The starting design is an 80-residue helical minibinder set against the bacterial NADP-reducing hydrogenase subunit HndB. All structures and binding effects here are computed estimates that only experiments could confirm.

Target sequence: MKITSIEDLKRIKEEAQKNTLLREGTADIKIVVCMGTCGIAAGARQVMSSLLDEVSKRNLKNVIITQAGCIGLCDREPLISVEKGGEKVYYGDLSPDKARQIISSHVVNGQIIGEWVVHTER

Starting binder sequence: SKMRMLNIIREIEEDPNVIAEMLKILGVESEEDIDEFYENLLEIAEAEEDYPDPELDRRLLRAIRRLRRRMKRIFRILNQ

Co-folded model of the target and the binder:
Amino acid sequence: MKITSIEDLKRIKEEAQKNTLLREGTADIKIVVCMGTCGIAAGARQVMSSLLDEVSKRNLKNVIITQAGCIGLCDREPLISVEKGGEKVYYGDLSPDKARQIISSHVVNGQIIGEWVVHTER
Amino acid sequence: SKMRMLNIIREIEEDPNVIAEMLKILGVESEEDIDEFYENLLEIAEAEEDYPDPELDRRLLRAIRRLRRRMKRIFRILNQ
């Protein structure tokens, strides 16, 4: 599709943002990647890429992955939270491989990987 | 204006979910399609009639190049 103006670009942005928000509003599972300066230095972008890849490969339509700034656990980054069924679990010291395993175990099969949990909320 | 374009690009490029949706909206089927979109952005930026601002020009060009790179990275992930 060819665009010819800033208004065309704006319309594409708005449609993409709308589609993203609609998925967030209907998602059963929310994953947040901490993307503060400390997290990026520790590899948070690679973790984000692994999560996106795994969700896409498995065609998980009820899962949204977003990002947030630092939450004060910089020494445990890369850090993500997974919110499922009203329970929010934080996993720390992650690698891209651990991120993929969290998708298969916690997100798909409902089995929290307790060894990697650094914090929980209700 | 070029500043408006820069702000729009920054809003897109910092959210991989928005990039992924944008790839779908644009109907991207190959990296060459991303290169075509990149060239379209360059054409739009050059057509803007702003007061000369070399620093803004550099910032906009960097943002356009960064968006191209991130689109290709997300595209490769989605098509593995």

The binder's first three helices gather around the target's N-terminal region. Binder Met5, Ile8 and Leu41 meet target Leu9, while binder Ile44 lies along target Ile3 through Ile6. Binder Asn17, early in helix 2, hydrogen-bonds to the backbone of target Ile65, a strand residue. In helix 4, binder Ile77 rests against the target helix bearing Ser49 and Leu52. This design is the first running best.

## Step 1: Binder position 74

Would one expect Ile74 to Phe to bind less well than the running best? No, comparable binding is predicted, and Ile74 stays.

In helix 4, the isoleucine only grazes target Leu52, whereas the larger ring settles against it. Binder Asn17 also gains contact with target Thr20, and binder Glu11 loses its packing against target Lys13. These changes seem to bring no net benefit.

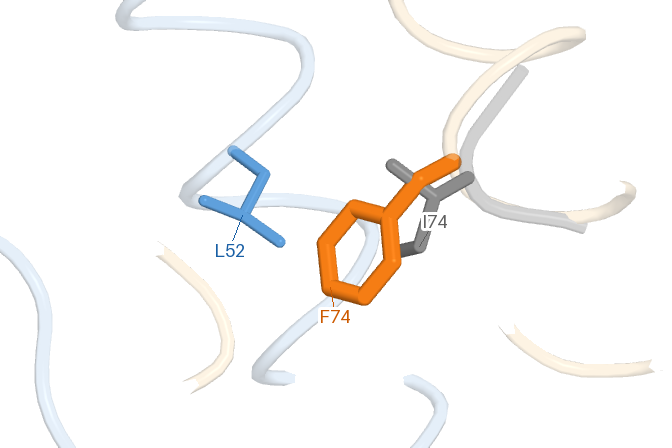
Ile74 to Phe is shown beside target Leu52, with the old side chain gray, the new one orange and the target blue. Throughout, dashed lines are the polar contacts of just the one model drawn; the text counts only contacts that most of the models share.

## Step 2: Binder position 1

How should Ser1 to Glu rank against the running best? Below it in predicted binding, so Ser1 stays.

The serine, at the binder's N-terminus, just brushes target Ile6. A negative charge may be unwelcome beside that hydrophobic residue, but the variant cannot be placed reliably on the target, so this is only a guess.

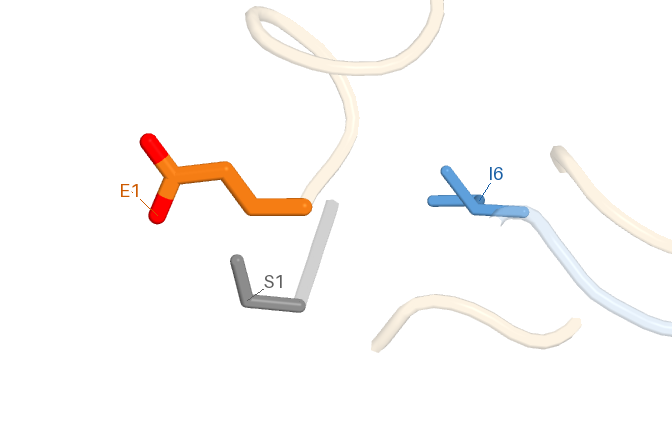
Ser1 to Glu is shown near target Ile6.

## Step 3: Binder position 21

Is Glu21 to His a gain or a loss for binding? Seemingly a loss, as modelled, and the replacement is dropped.

From helix 2, the glutamate touches target Ala16, hydrogen-bonds to Asn19 and forms a salt bridge with Arg23. Histidine has no negative charge, and its rigid ring may fit poorly here. Without a dependable model of the new complex, the cause remains open.

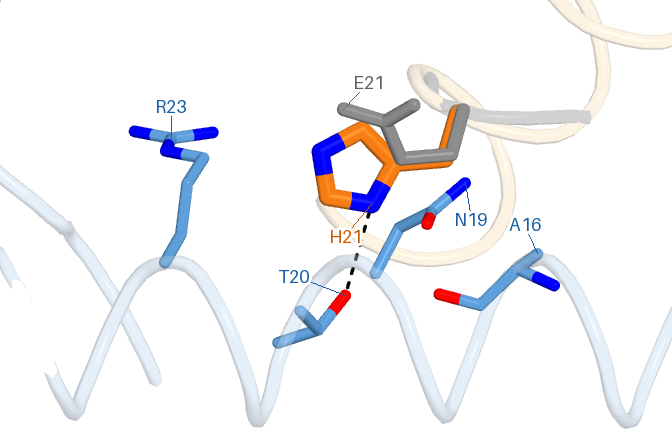
Glu21 to His is shown with target Ala16, Asn19, Thr20 and Arg23.

## Step 4: Binder positions 4, 16 and 21

What is the predicted effect on binding of Arg4 to Tyr, Pro16 to Ala and Glu21 to Gln together? Positive. All three enter the running best.

In helix 1, Tyr4 keeps the contact with target Ile6 and trades a salt bridge with Glu7 for a hydrogen bond to Lys10. Binder Gln21 still touches target Ala16 but gives up Asn19 and Arg23.

At the start of helix 2, Pro16 only skims the target. Alanine there fits against target Met48 and Ile65 and makes a backbone-to-backbone hydrogen bond with Ile65, plausibly because it has the amide hydrogen that proline lacks. Nearby, binder Asn17 loses its bond to Ile65, binder Asp15 meets target Ile64, and binder Glu14 gains polar links to target Lys30 and Thr66. No single replacement can be given the credit.

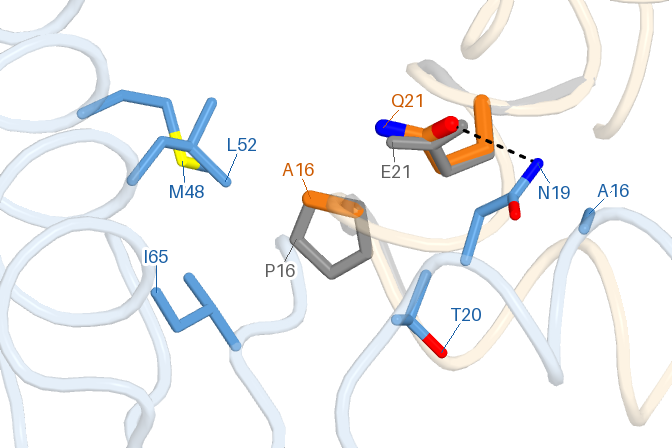
Glu21 to Gln and Pro16 to Ala are shown near target Ala16, Asn19, Met48 and Ile65, with the old binder laid onto the new pose.

## Step 5: Binder position 17

Is Asn17 to Val expected to bind less well than the running best? No, better binding is predicted, and Val17 is carried forward.

In the running best, this helix 2 asparagine lies against target Thr20 alone. Valine keeps that contact and adds target Val55 and Ile65. A nonpolar side chain probably suits this hydrophobic patch well enough to outweigh losses elsewhere: binder Glu14's bond to target Thr66 and binder Leu26's packing against target Met1.

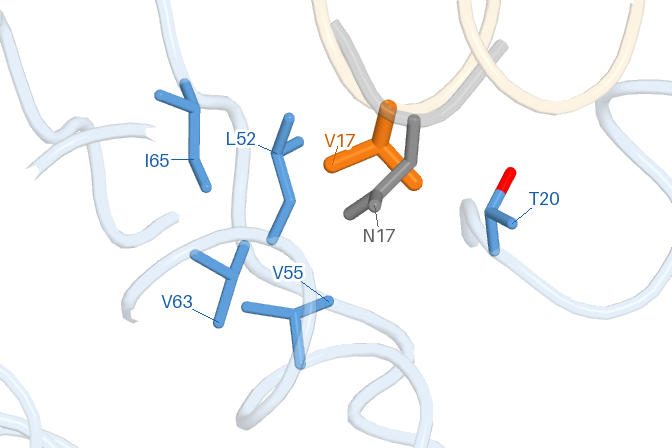
Asn17 to Val is shown among target Thr20, Leu52, Val55, Val63 and Ile65.

## Step 6: Binder position 15

Where does Asp15 to Asn rank against the running best? Above it in computed binding, so Asn15 is kept.

Both residues lean on target Ile64 from the loop before helix 2, but asparagine also hydrogen-bonds to the backbone of target Ile65. Its amide can donate a hydrogen bond where a carboxylate cannot, which likely explains the gain. Binder Leu26 also regains its packing against target Met1.

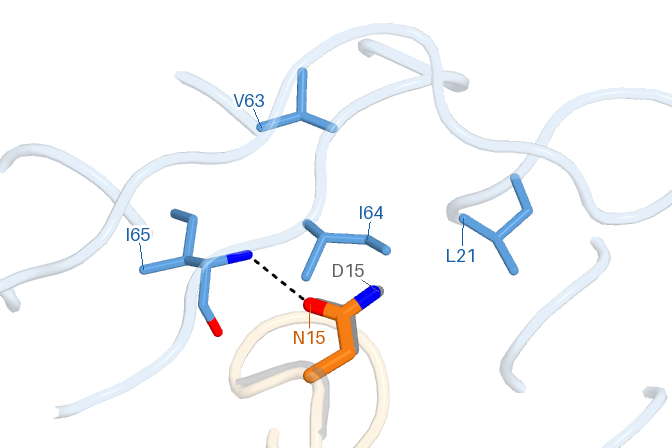
Asp15 to Asn is shown with target Leu21, Val63, Ile64 and Ile65.

## Step 7: Binder position 13

Would you call Glu13 to Ile a gain or a loss for binding? The prediction points to a loss, and Glu13 stays.

Neither residue makes a lasting contact with the target, so the contacts do not explain the result. This loop position may simply prefer a water-friendly side chain.

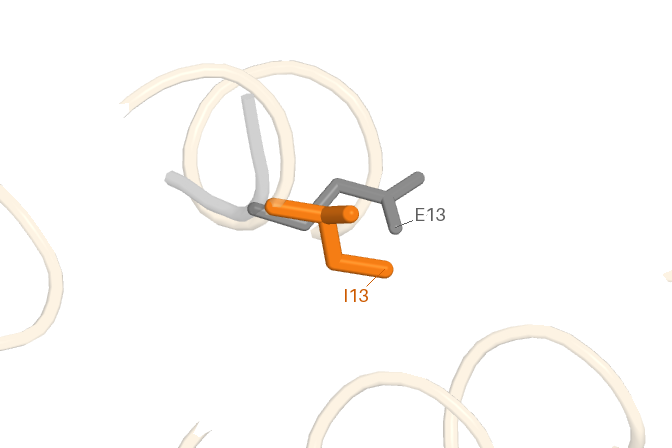
Glu13 to Ile is shown with no target residue close enough to draw.

## Step 8: Binder positions 12, 16 and 77

What is the modelled effect on binding of combining Ile12 to Val, Ala16 to Gly and Ile77 to Leu? Strongly negative. None is kept.

Beforehand, loop residue Ile12 touches target Lys13, binder Ala16 holds target Met48 and Ile65, and binder Ile77 meets target Arg45, Met48 and Ser49. The variant yields no trustworthy bound arrangement. Glycine may loosen helix 2, and the other replacements reshape nonpolar contacts, but the blame cannot be apportioned.

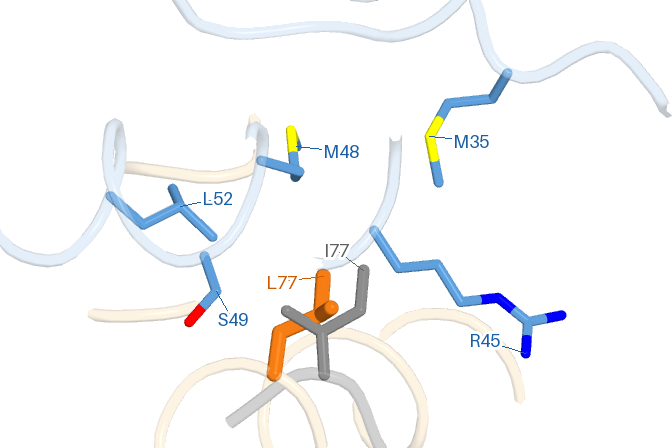
Ile77 to Leu is shown with target Met35, Arg45, Met48, Ser49 and Leu52.

## Step 9: Binder position 11

Should Glu11 to Asp bind less well than the running best? No, similar binding is expected, and Glu11 remains.

The loop glutamate lies against target Lys13, forms a salt bridge with it and hydrogen-bonds to target Gln17. The shorter aspartate keeps only the salt bridge, suggesting that the other contacts add little.

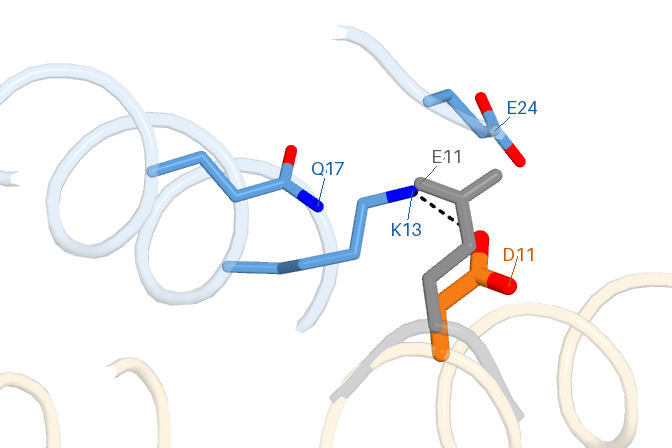
Glu11 to Asp is shown with target Lys13, Gln17 and Glu24.

## Step 10: Binder position 73

How does Arg73 to Met rank against the running best? Level with it in predicted binding, so Arg73 stays.

From helix 4, arginine touches target Met35 and hydrogen-bonds to Gln67. Methionine gives up both interactions and instead rests against Gln67, as binder Arg70 now does too. The exchange appears to be about even.

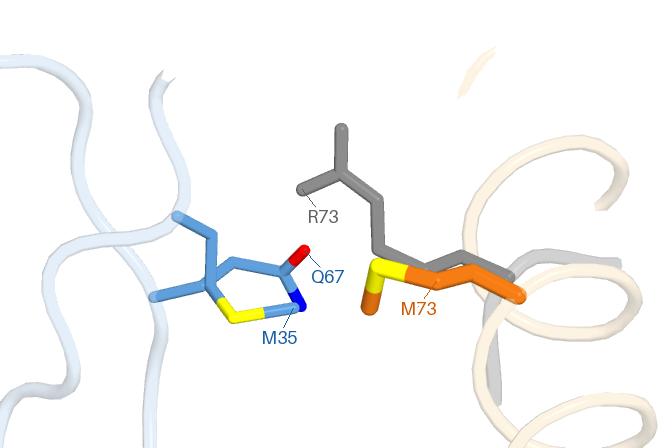
Arg73 to Met is shown beside target Met35 and Gln67.

## Step 11: Binder position 17

Is Val17 to Ile a gain or a loss for binding? Seemingly neither; the prediction is a wash, and Val17 stays.

Isoleucine retains the contacts with target Thr20, Val55 and Ile65, and also reaches Val63. The patch has room for the extra carbon, but valine apparently supplies most of the benefit already.

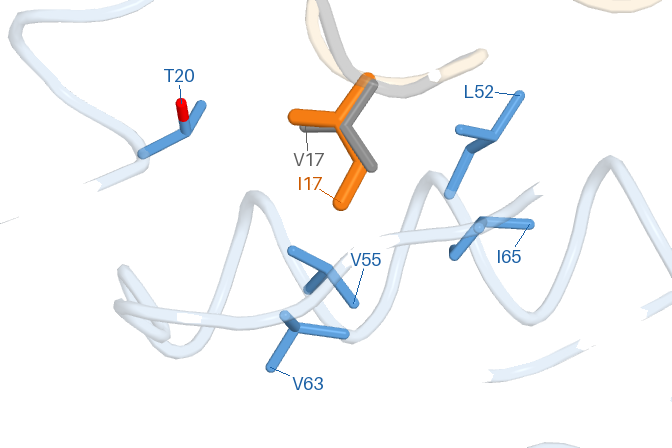
Val17 to Ile is shown among target Thr20, Val55, Val63 and Ile65.

## Step 12: Binder position 25

What is the computed effect of Ile25 to Asn on binding? Neutral. The running best keeps Ile25.

This helix 2 isoleucine sits against target Glu15 and Ala16, which asparagine hardly reaches. Since loosening the contact costs so little, the position probably bears little of the load.

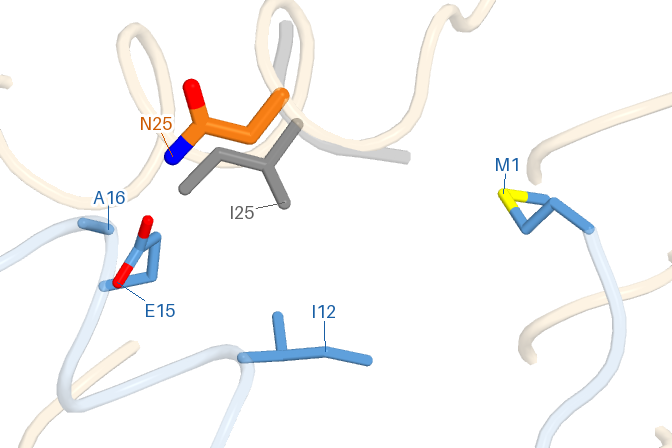
Ile25 to Asn is shown with target Met1, Ile12, Glu15 and Ala16.

## Step 13: Binder position 41

Would one expect Leu41 to Phe to weaken binding? No, comparable binding is predicted, and Leu41 is retained.

Leucine in helix 3 meets target Leu9, and phenylalanine adds target Ile3. Binder Leu26 and Phe37 also pick up target Ile3 and Met1, respectively. The ring seems to be accommodated, but more hydrophobic contact does not automatically improve a design.

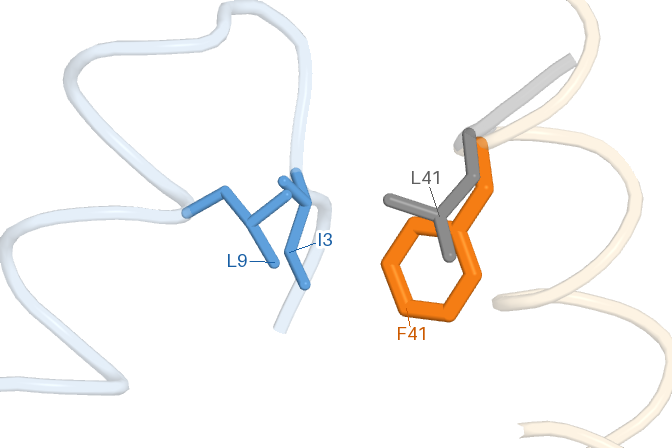
Leu41 to Phe is shown beside target Ile3 and Leu9.

## Step 14: Binder position 12

Where should Ile12 to Asp be placed relative to the running best? Above it in modelled binding, and Asp12 is carried forward.

The loop isoleucine lies against target Lys13, whereas aspartate hydrogen-bonds to target Gln17. Lys13 now gains hydrogen bonds to the backbone of binder Ile8, Ile9 and Glu11, while losing its packing and salt bridge with Glu11. Binder Ala16 also loses touch with target Met48.

A plausible reading is that removing the hydrophobic side chain lets the lysine's positive tip reach the carbonyl groups exposed at the end of helix 1.

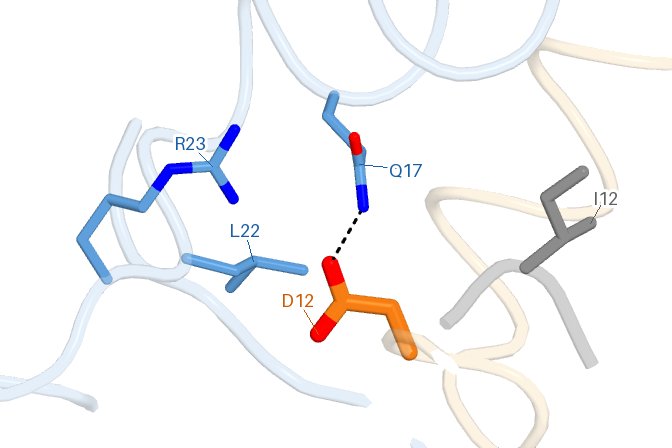
Ile12 to Asp is shown with target Gln17, Leu22 and Arg23, with the old binder laid onto the new pose.

## Step 15: Binder position 17

Does Val17 to Ala look like a gain or a loss for binding? A large loss, by prediction, so Val17 stays.

Alanine still touches target Thr20 but falls short of Val55 and Ile65. Farther away, binder Gln80 loses contact with target Gln46. Taken with the asparagine and isoleucine results, this suggests that position 17 needs enough nonpolar bulk to reach the hydrophobic patch.

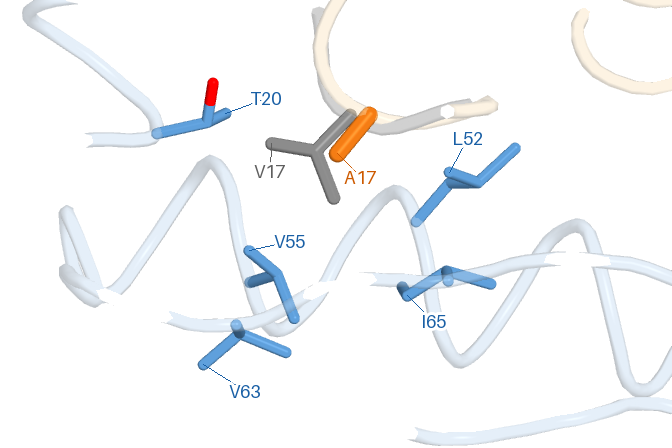
Val17 to Ala is shown among target Thr20, Leu52, Val55, Val63 and Ile65.

## Step 16: Binder position 44

What is the expected effect of Ile44 to Thr on binding? Neutral. Ile44 remains.

From helix 3, isoleucine spans target Ile3, Thr4, Ser5 and Ile6. The smaller, more polar threonine keeps only Ser5 and Ile6. Binder Leu41 gains contact with target Ile3, which may compensate.

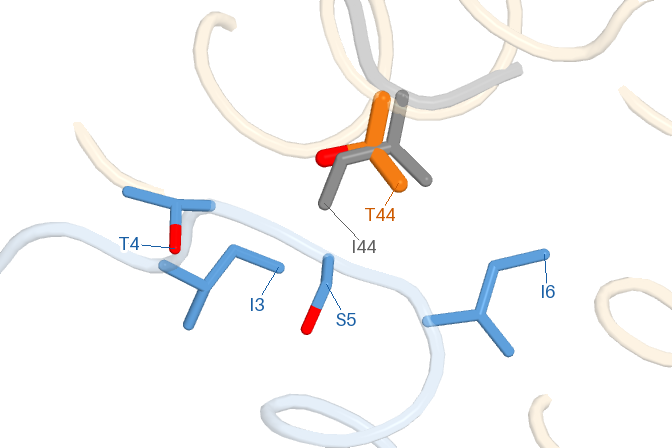
Ile44 to Thr is shown along target Ile3, Thr4, Ser5 and Ile6.

## Step 17: Binder positions 5, 9 and 41

Is a variant combining Met5 to Tyr, Ile9 to Trp and Leu41 to Phe expected to bind less well than the running best? Yes, it is predicted to bind far less well, and all three are dropped.

The original residues, in helices 1 and 3, converge on target Leu9. Tyr5 keeps target Ile6 but loses Leu9. Trp9 touches target Leu9 and Lys13 but loses the backbone hydrogen bond to that lysine, and Phe41 meets target Ile6 and Leu9. Binder Phe37 and Asn40 gain contacts, while binder Tyr4, Ile8 and Val18 lose target Ile6, Leu9 and Lys13, respectively.

The large rings probably crowd one another. Phe41 alone is tolerated in step 13, which points toward the helix 1 replacements or the combination.

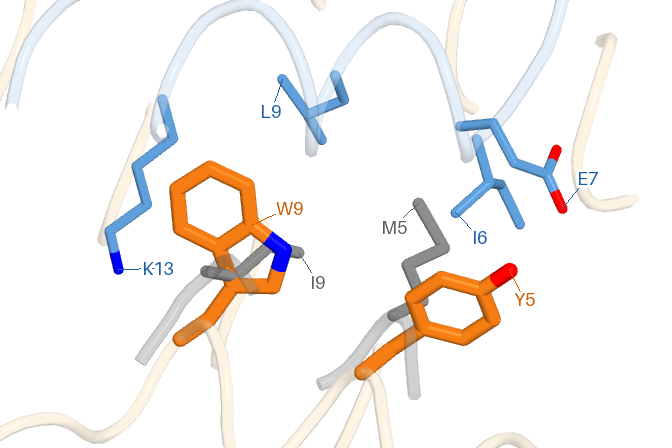
Ile9 to Trp and Met5 to Tyr are shown with target Ile6, Glu7, Leu9 and Lys13.

## Step 18: Binder position 16

How should Ala16 to Leu rank against the running best? Level with it in predicted binding, so alanine stays.

Leucine preserves both the packing and the backbone hydrogen bond with target Ile65, and extends to target Met48, Thr66 and Gln67. Shifts elsewhere are mixed: binder Arg73, for example, bonds to target Gln67 but nears the like-charged Arg45. The shared backbone bond may matter more than side-chain size.

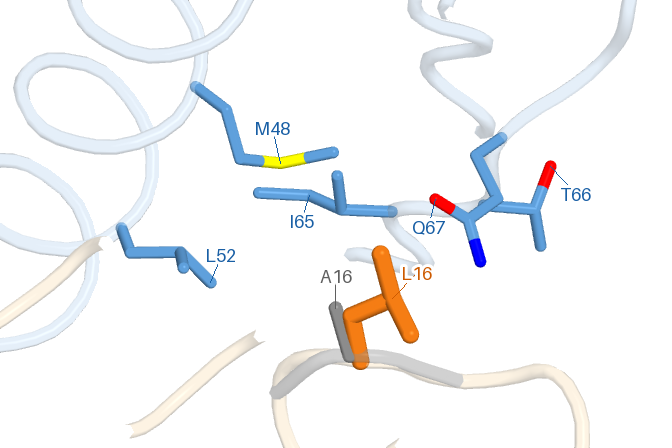
Ala16 to Leu is shown with target Met48, Leu52, Ile65, Thr66 and Gln67.

## The resulting design and what the target favors

The overall best is the design from step 14, which is predicted to bind far better than the start. It carries Arg4 to Tyr, Ile12 to Asp, Asp15 to Asn, Pro16 to Ala, Asn17 to Val and Glu21 to Gln.

Final binder sequence: SKMYMLNIIREDEENAVVIAQMLKILGVESEEDIDEFYENLLEIAEAEEDYPDPELDRRLLRAIRRLRRRMKRIFRILNQ

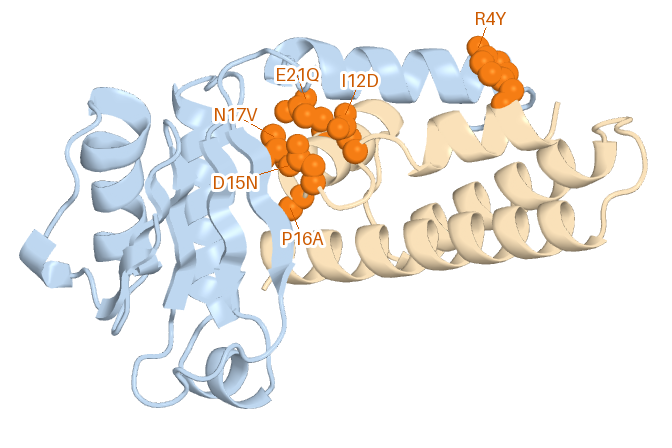
The whole final complex is shown with the target pale blue, the binder pale orange and the side chains that differ from the start as orange spheres.

The predictions favor a binder that engages the target strand around Ile65 through positions 15 to 17. Position 15 benefits from a hydrogen-bond donor such as asparagine. Position 16 accepts alanine or leucine, both of which make the backbone bond. Position 17 does best with valine or isoleucine, which reach target Val55 and Ile65 where alanine and asparagine do not.

Along the target's N-terminal helix, the predictions favor keeping the medium-sized nonpolar binder residues Met5, Ile8, Ile9 and Leu41 around target Leu9. They also favor aspartate at binder position 12, with target Lys13 bonded to the binder's backbone. Binder Ile77 supplies a further nonpolar contact at target Met48, though its contribution is never isolated. Binder positions 11, 25, 41, 44, 73 and 74 tolerate the single replacements tried, without gain.

The modelled results argue against glutamate at binder position 1, isoleucine at 13, histidine at 21 and especially alanine at 17. They also strongly disfavor combining Val12, Gly16 and Leu77, or placing aromatic rings at positions 5, 9 and 41 all at once.